The target is an endodeoxyribonuclease, an enzyme that cuts DNA internally.

Target sequence: MTVAALVLRLNGEPRGKGRPRVDARGAFPRIHTDSKTAKYERSVRAAAAAEMDGRDPFEGPVSVALRFRMPIPRSATKRVRAAMAAGEIAHTSRSDLDNMAKAILDALNTVAFADDAQICRLFCTKVYAETPGVDVKVEAFAPQAGAEQ

The site centers on the exposed edge of the target's strand R121–K126. Nearby lie a loop containing G60 and P61, the stretch D115–C120, and a region containing R94, L97 and D98. The binder is a 74-residue minibinder whose third strand pairs with that edge.

Starting binder: MSLEKEFISSMLKDKEISKKMLKIMKEFMEKAKDKDEFKETVELTDSKGKKYLFQMYYKRYPDDSLEVVTKKIK

Predicted starting complex, target first:
Amino acid sequence: MTVAALVLRLNGEPRGKGRPRVDARGAFPRIHTDSKTAKYERSVRAAAAAEMDGRDPFEGPVSVALRFRMPIPRSATKRVRAAMAAGEIAHTSRSDLDNMAKAILDALNTVAFADDAQICRLFCTKVYAETPGVDVKVEAFAPQAGAEQ
Amino acid sequence: MSLEKEFISSMLKDKEISKKMLKIMKEFMEKAKDKDEFKETVELTDSKGKKYLFQMYYKRYPDDSLEVVTKKIK
Repeated sequence: MTVAALVLRLNGEPRGKGRPRVDARGAFPRIHTDSKTAKYERSVRAAAAAEMDGRDPFEGPVSVALRFRMPIPRSATKRVRAAMAAGEIAHTSRSDLDNMAKAILDALNTVAFADDAQICRLFCTKVYAETPGVDVKVEAFAPQAGAEQ
Repeated sequence: MSLEKEFISSMLKDKEISKKMLKIMKEFMEKAKDKDEFKETVELTDSKGKKYLFQMYYKRYPDDSLEVVTKKIK
């Protein structure tokens, strides 16, 4: 029995899910601000596919953990930047974590986990980092009756 | 087979229920995004007409981390 988690470390500033807009006929898609998000999602999907290396997507219940590495503001002083990079200053302002998570989940769908897989637990965090990106872990969800310590 | 294991097995066999879970999770997160904590009970019906209940739980922590969990209703 093989229980290999998908583990990814991707670079690139995290982006959130844009809302697609279509009229009744679909003639004028209004996704101008989503082009960077679409490229981001394609890069995530490609990296996930490469890491899966021909494995079938997880079909059963899964647990997903996401850690977003957020860019340090350009306005930060050198001292503040160093403190942020060292984890001494937390990223506590409310952010688009929900939309960023949705973008990752949509990118992973049908690649890391099947379209019909249940995501029993999603946990998302964020930190400041000099190299922005996202760390992803997808693993089979352990039943509560047999939870491991 | 315990009731919990039977329920999980039924969900895995019923792809229509499984396909709805990602959509339901995303919709749940949209409802909850302006809150620090939110719960909603979800009823699903498999292709055989059997009904299942579970609770979705959303928590936004003081450090702005985010957790979404699906729990069974006892």

Every structure and every effect on binding here comes from computation, and none has been measured. Each variant is compared with the template, the best design up to that point.

## M29K and V69N

Think of M29K with V69N as a downgrade to predicted binding. The binder's M29, in helix 2, rests against target D98 and L122, whereas lysine finds no lasting partner. On strand 3, N69 gains a hydrogen bond to target R121, but the binder shifts and loses other helix 2 contacts. Giving up the methionine's packing may be the cost, though the edits are not tested separately.

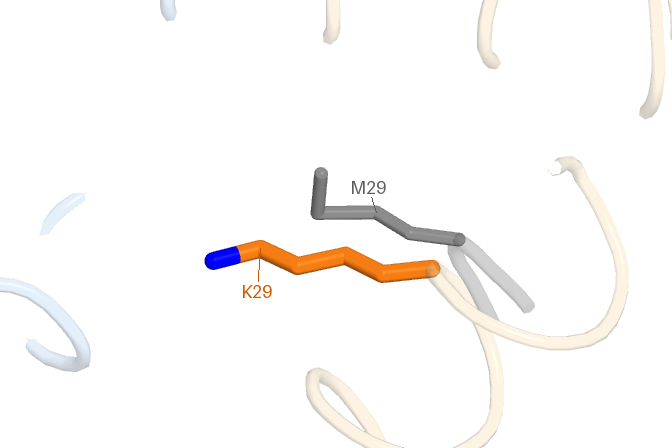
M29K, with the old binder overlaid on the new pose: old side chain gray, new one orange, and no target residue (blue in other close-ups) near enough to draw. Throughout, dashed lines are the polar contacts of just the one model drawn; some don't hold up in repeat predictions, and the text doesn't count them.

## D64R

Should the binder carry D64R, its predicted affinity falls sharply. D64, at the start of strand 3, forms a salt bridge with target K126, hydrogen-bonds to S95 and touches R94. With arginine, the binder can no longer be placed reliably. A long, positive side chain probably fits poorly between two positive target residues.

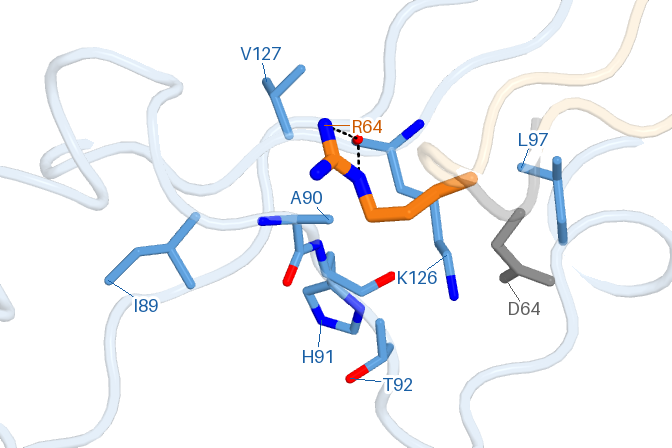
D64R among target residues including H91, T92, L97 and K126.

## E4Y and K71R

If E4Y and K71R are applied, predicted binding goes up, and this variant becomes the template. In helix 1, E4 has no stable contact, while Y4 lies against target C120. The binder shifts, bringing its I8 onto target G60, P61 and Q118 while giving up some helix 2 contacts. Position 71, on strand 3, has no steady partner either way, so the aromatic ring is the likelier contributor.

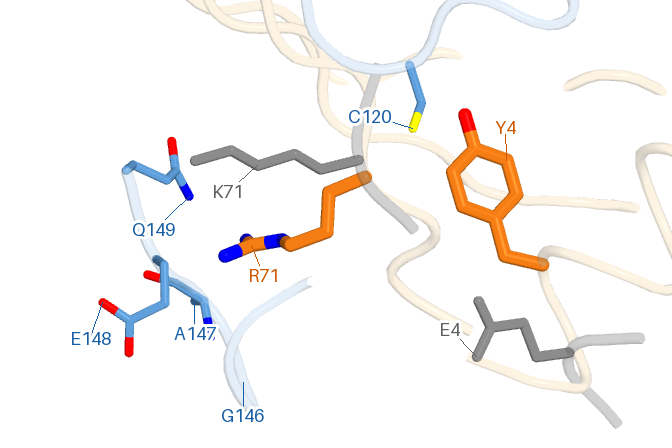
E4Y and K71R with target C120 and G146–Q149, the old binder overlaid on the new pose.

## Y57F

For Y57F, the predicted consequence is a gain in binding, and the edit joins the template. Neither tyrosine nor phenylalanine at this strand 2 position holds a contact with the target. The binder's R60 now touches target L97, but the contacts do not really explain why removing a hydroxyl helps.

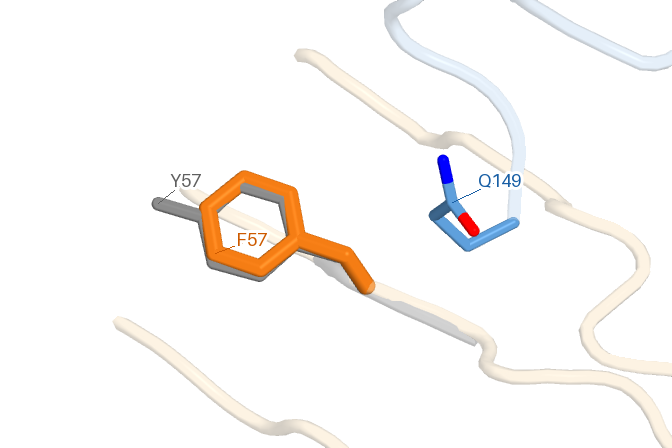
Y57F with target Q149.

## S18H

In silico, the S18H variant's affinity drops far below the template's. The binder's S18, in helix 2, hydrogen-bonds to target D115, and histidine keeps that bond. However, binder M21 loses target A117, and binder L22 loses both D116 and A117. The larger ring may hold the helix away from the surface.

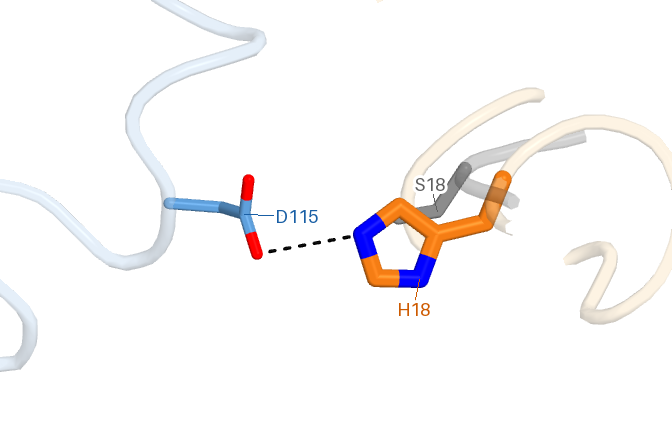
S18H with target D115.

## K5S and D64E

Think of K5S with D64E as neutral for predicted binding, so the template stays. Position 5 in helix 1 touches target P61 as either lysine or serine. E64 gives up the aspartate's contact with target R94 and salt bridge with K126, touching T92 instead. That bridge therefore looks dispensable, suggesting that arginine's earlier trouble came from its charge or bulk.

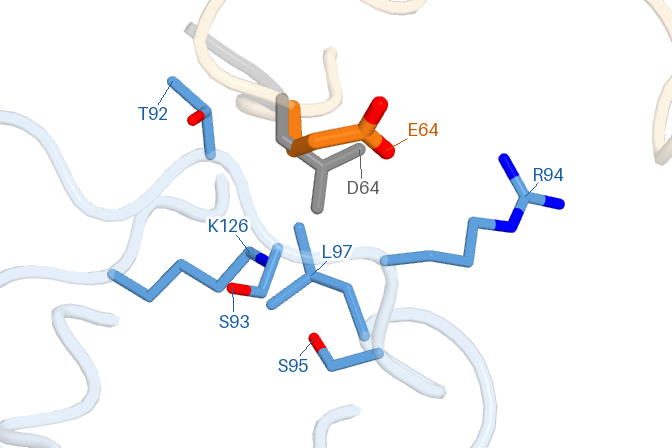
D64E with target T92–S95, L97 and K126.

## S18D and L22M

Should the binder carry S18D and L22M, its expected affinity falls steeply. Both helix 2 positions disengage: the serine's hydrogen bond to target D115 disappears, as does the leucine's packing against D116 and A117. The binder moves, and helix 1 loses contacts too. Repulsion between the new aspartate and the target's D115 is a plausible cause, though methionine may share responsibility.

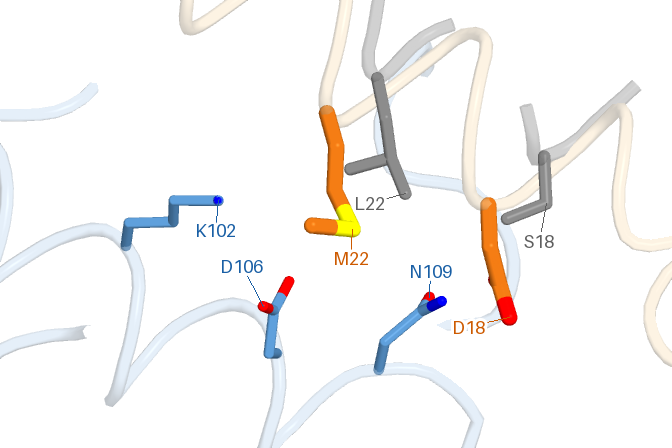
S18D and L22M with target K102, D106 and N109, the old binder overlaid on the new pose.

## Y4R and L66S

If Y4R and L66S are applied, predicted binding goes down sharply. In the template, Y4 covers target P61 and C120, and L66 on strand 3 shares a backbone hydrogen bond with target C124. The variant has no dependable docking position. Both edits replace largely nonpolar side chains with polar ones, and either could be responsible.

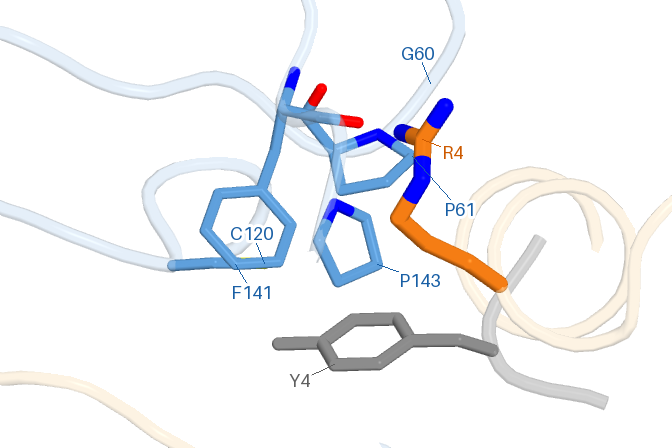
Y4R with target G60, P61, C120, F141 and P143, the variant overlaid on the template's pose.

## D63L

The computed consequence of D63L is a large loss of binding. The binder's D63, in the loop before strand 3, only grazes target H91 and T125, yet leucine leaves the binder's placement uncertain. Such faint contacts do not explain the result. Aspartate often stabilizes tight turns, so it may help position the strand.

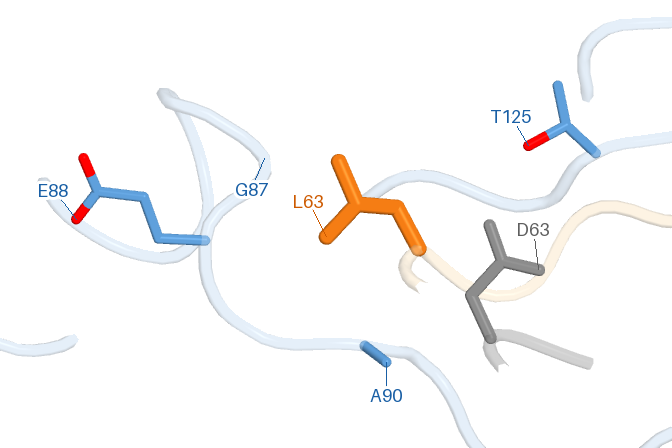
D63L with target G87, E88, A90 and T125.

## R60K and E67A

In silico, affinity with R60K and E67A declines far below the template's. The binder's R60, on strand 2, touches target L97 and R94, despite sharing the latter's charge. Its E67, on strand 3, forms a salt bridge with target R121 and lies against F123. No reliable complex emerges after the edits. Alanine cannot make that bridge, a likely cost, but lysine's share is unknown.

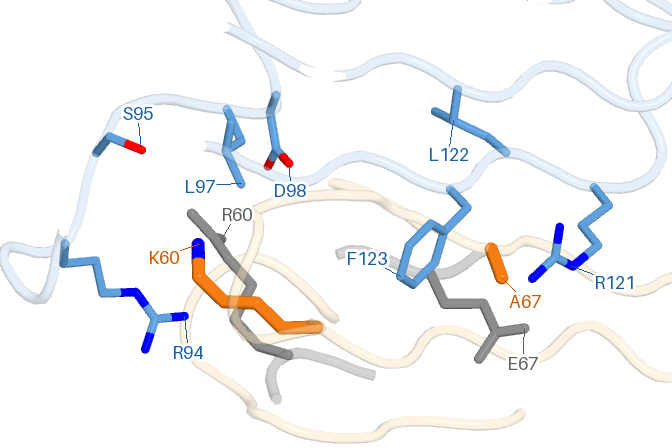
R60K and E67A with target R94, S95, L97, D98 and R121–F123, the variant overlaid on the template's pose.

## Y4H and T70V

Think of Y4H with T70V as a step down in predicted binding. Where the binder's Y4 sits against target P61 and C120, histidine merely brushes C120 and F141, and the pose shifts. V70 keeps the threonine's backbone hydrogen bond to target C120. This points toward position 4, where a smaller, more polar ring probably covers the patch less well.

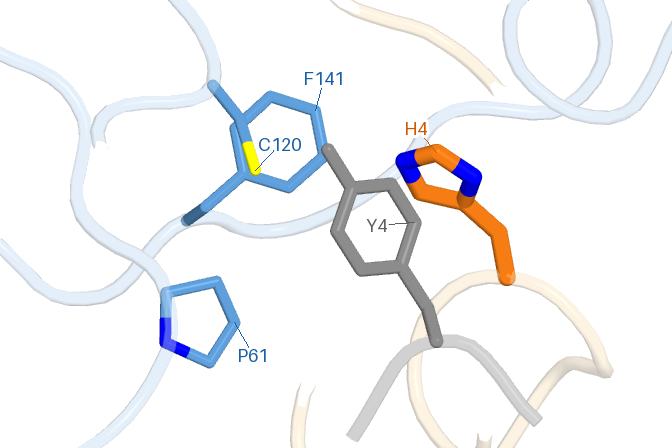
Y4H with target P61, C120 and F141.

## V69A and I73Y

Should the binder carry V69A and I73Y, its modelled affinity falls a long way. Position 69 still touches target R121, while position 73, near the binder's end, loses a faint contact with target Q149. Helix 1 rearranges its contacts, with Y4 leaving target C120. The local changes explain little, though alanine favors strands less than valine does and may loosen strand 3.

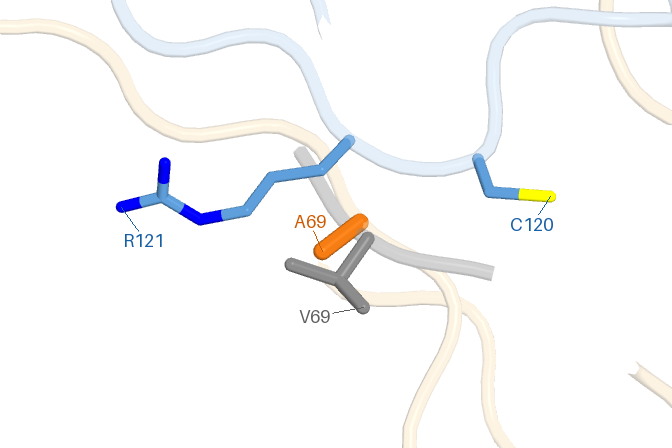
V69A with target C120 and R121.

## M25L

If M25L is applied, predicted binding goes down. The binder's M25, in helix 2, touches target A117, whereas leucine reaches I119. The binder shifts, gaining helix 2 contacts with target K102, L105 and N109 but losing helix 1 contacts with G60, A117 and Q118. Branched leucine may fit the template's pose less well than flexible methionine.

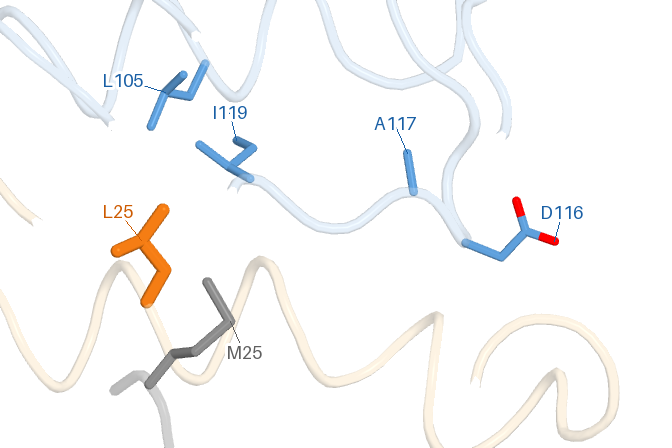
M25L with target L105, D116, A117 and I119.

## Y58F and E67K

For Y58F with E67K, the prediction is a large loss of binding. The binder's Y58, on strand 2, has only a glancing contact with target R94. E67K puts a positive charge where a salt bridge to target R121 was, and the binder's position becomes uncertain. Both variants that remove E67 fare badly, suggesting the acid matters, although each carries a second edit.

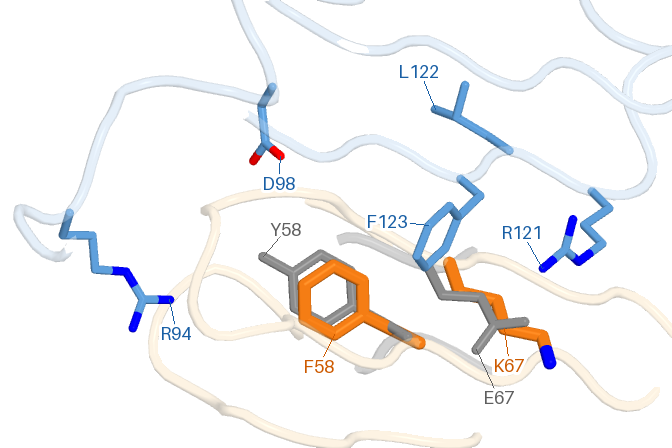
Y58F and E67K with target R94, D98 and R121–F123, the variant overlaid on the template's pose.

## I8V and L22K

In silico, affinity with I8V and L22K improves over the template, and both edits are kept. In helix 1, V8 retains the isoleucine's contacts with target G60, P61 and Q118. In helix 2, K22 trades packing against target D116 and A117 for a salt bridge with D115. The binder's Y4 also gains a hydrogen bond to the backbone of target A117. The new charge pair is an appealing explanation, but the smaller valine may contribute.

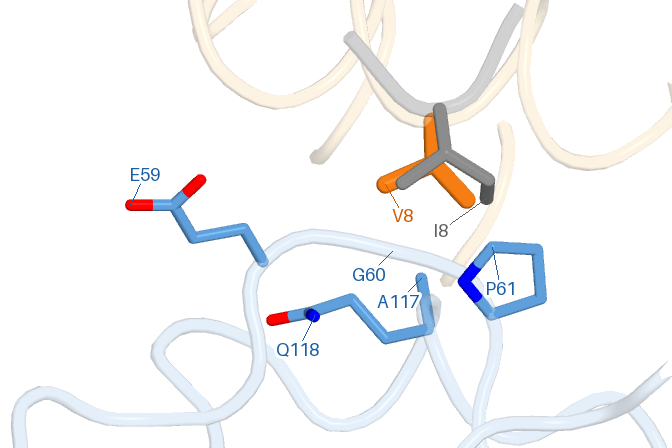
I8V with target E59, G60, P61, A117 and Q118.

## K5E and V68I

Think of K5E with V68I as leaving predicted binding level, so neither is kept. Binder position 5 still touches target P61 despite the reversed charge. On strand 3, I68 preserves the valine's backbone hydrogen bond and side-chain contact with target L122. The binder's S65 adds a hydrogen bond to target T125, with no evident benefit.

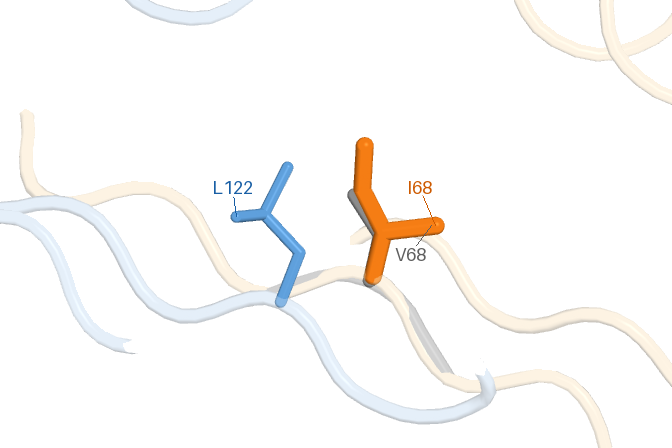
V68I with target L122.

## What this target wants

The best design carries E4Y, I8V, L22K, Y57F and K71R. Its modelled interface is confident, and its predicted binding is far better than the starting binder's.

Final binder: MSLYKEFVSSMLKDKEISKKMKKIMKEFMEKAKDKDEFKETVELTDSKGKKYLFQMFYKRYPDDSLEVVTRKIK

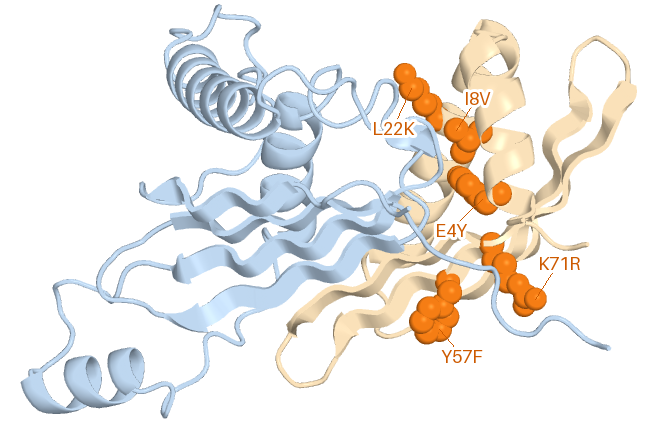
The final complex, with the target pale blue, the binder pale orange and side chains that differ from the start as orange spheres.

The predictions favor a binder strand paired with the target's edge, with binder positions 66, 68 and 70 making backbone hydrogen bonds to target C124, L122 and C120. Nonpolar side chains suit 66 and 68, and a glutamate at 67 complements target R121. Just before that, they favor aspartate at binder position 63 and either acid at 64.

On the helices, they favor tyrosine at binder position 4 and a compact nonpolar residue at 8, covering the target's surface around P61. Facing target D115, the preferred residues are a small hydrogen-bonding serine at 18 and a lysine at 22, with methionine at 25 against target A117. Phenylalanine at binder position 57 helps for unclear reasons, and position 5 appears tolerant.

The clearest edits to avoid, each tested alone, are D64R, D63L, S18H and M25L. Paired edits also caution against replacing the binder's Y4, V69 or E67, or placing an acid opposite target D115.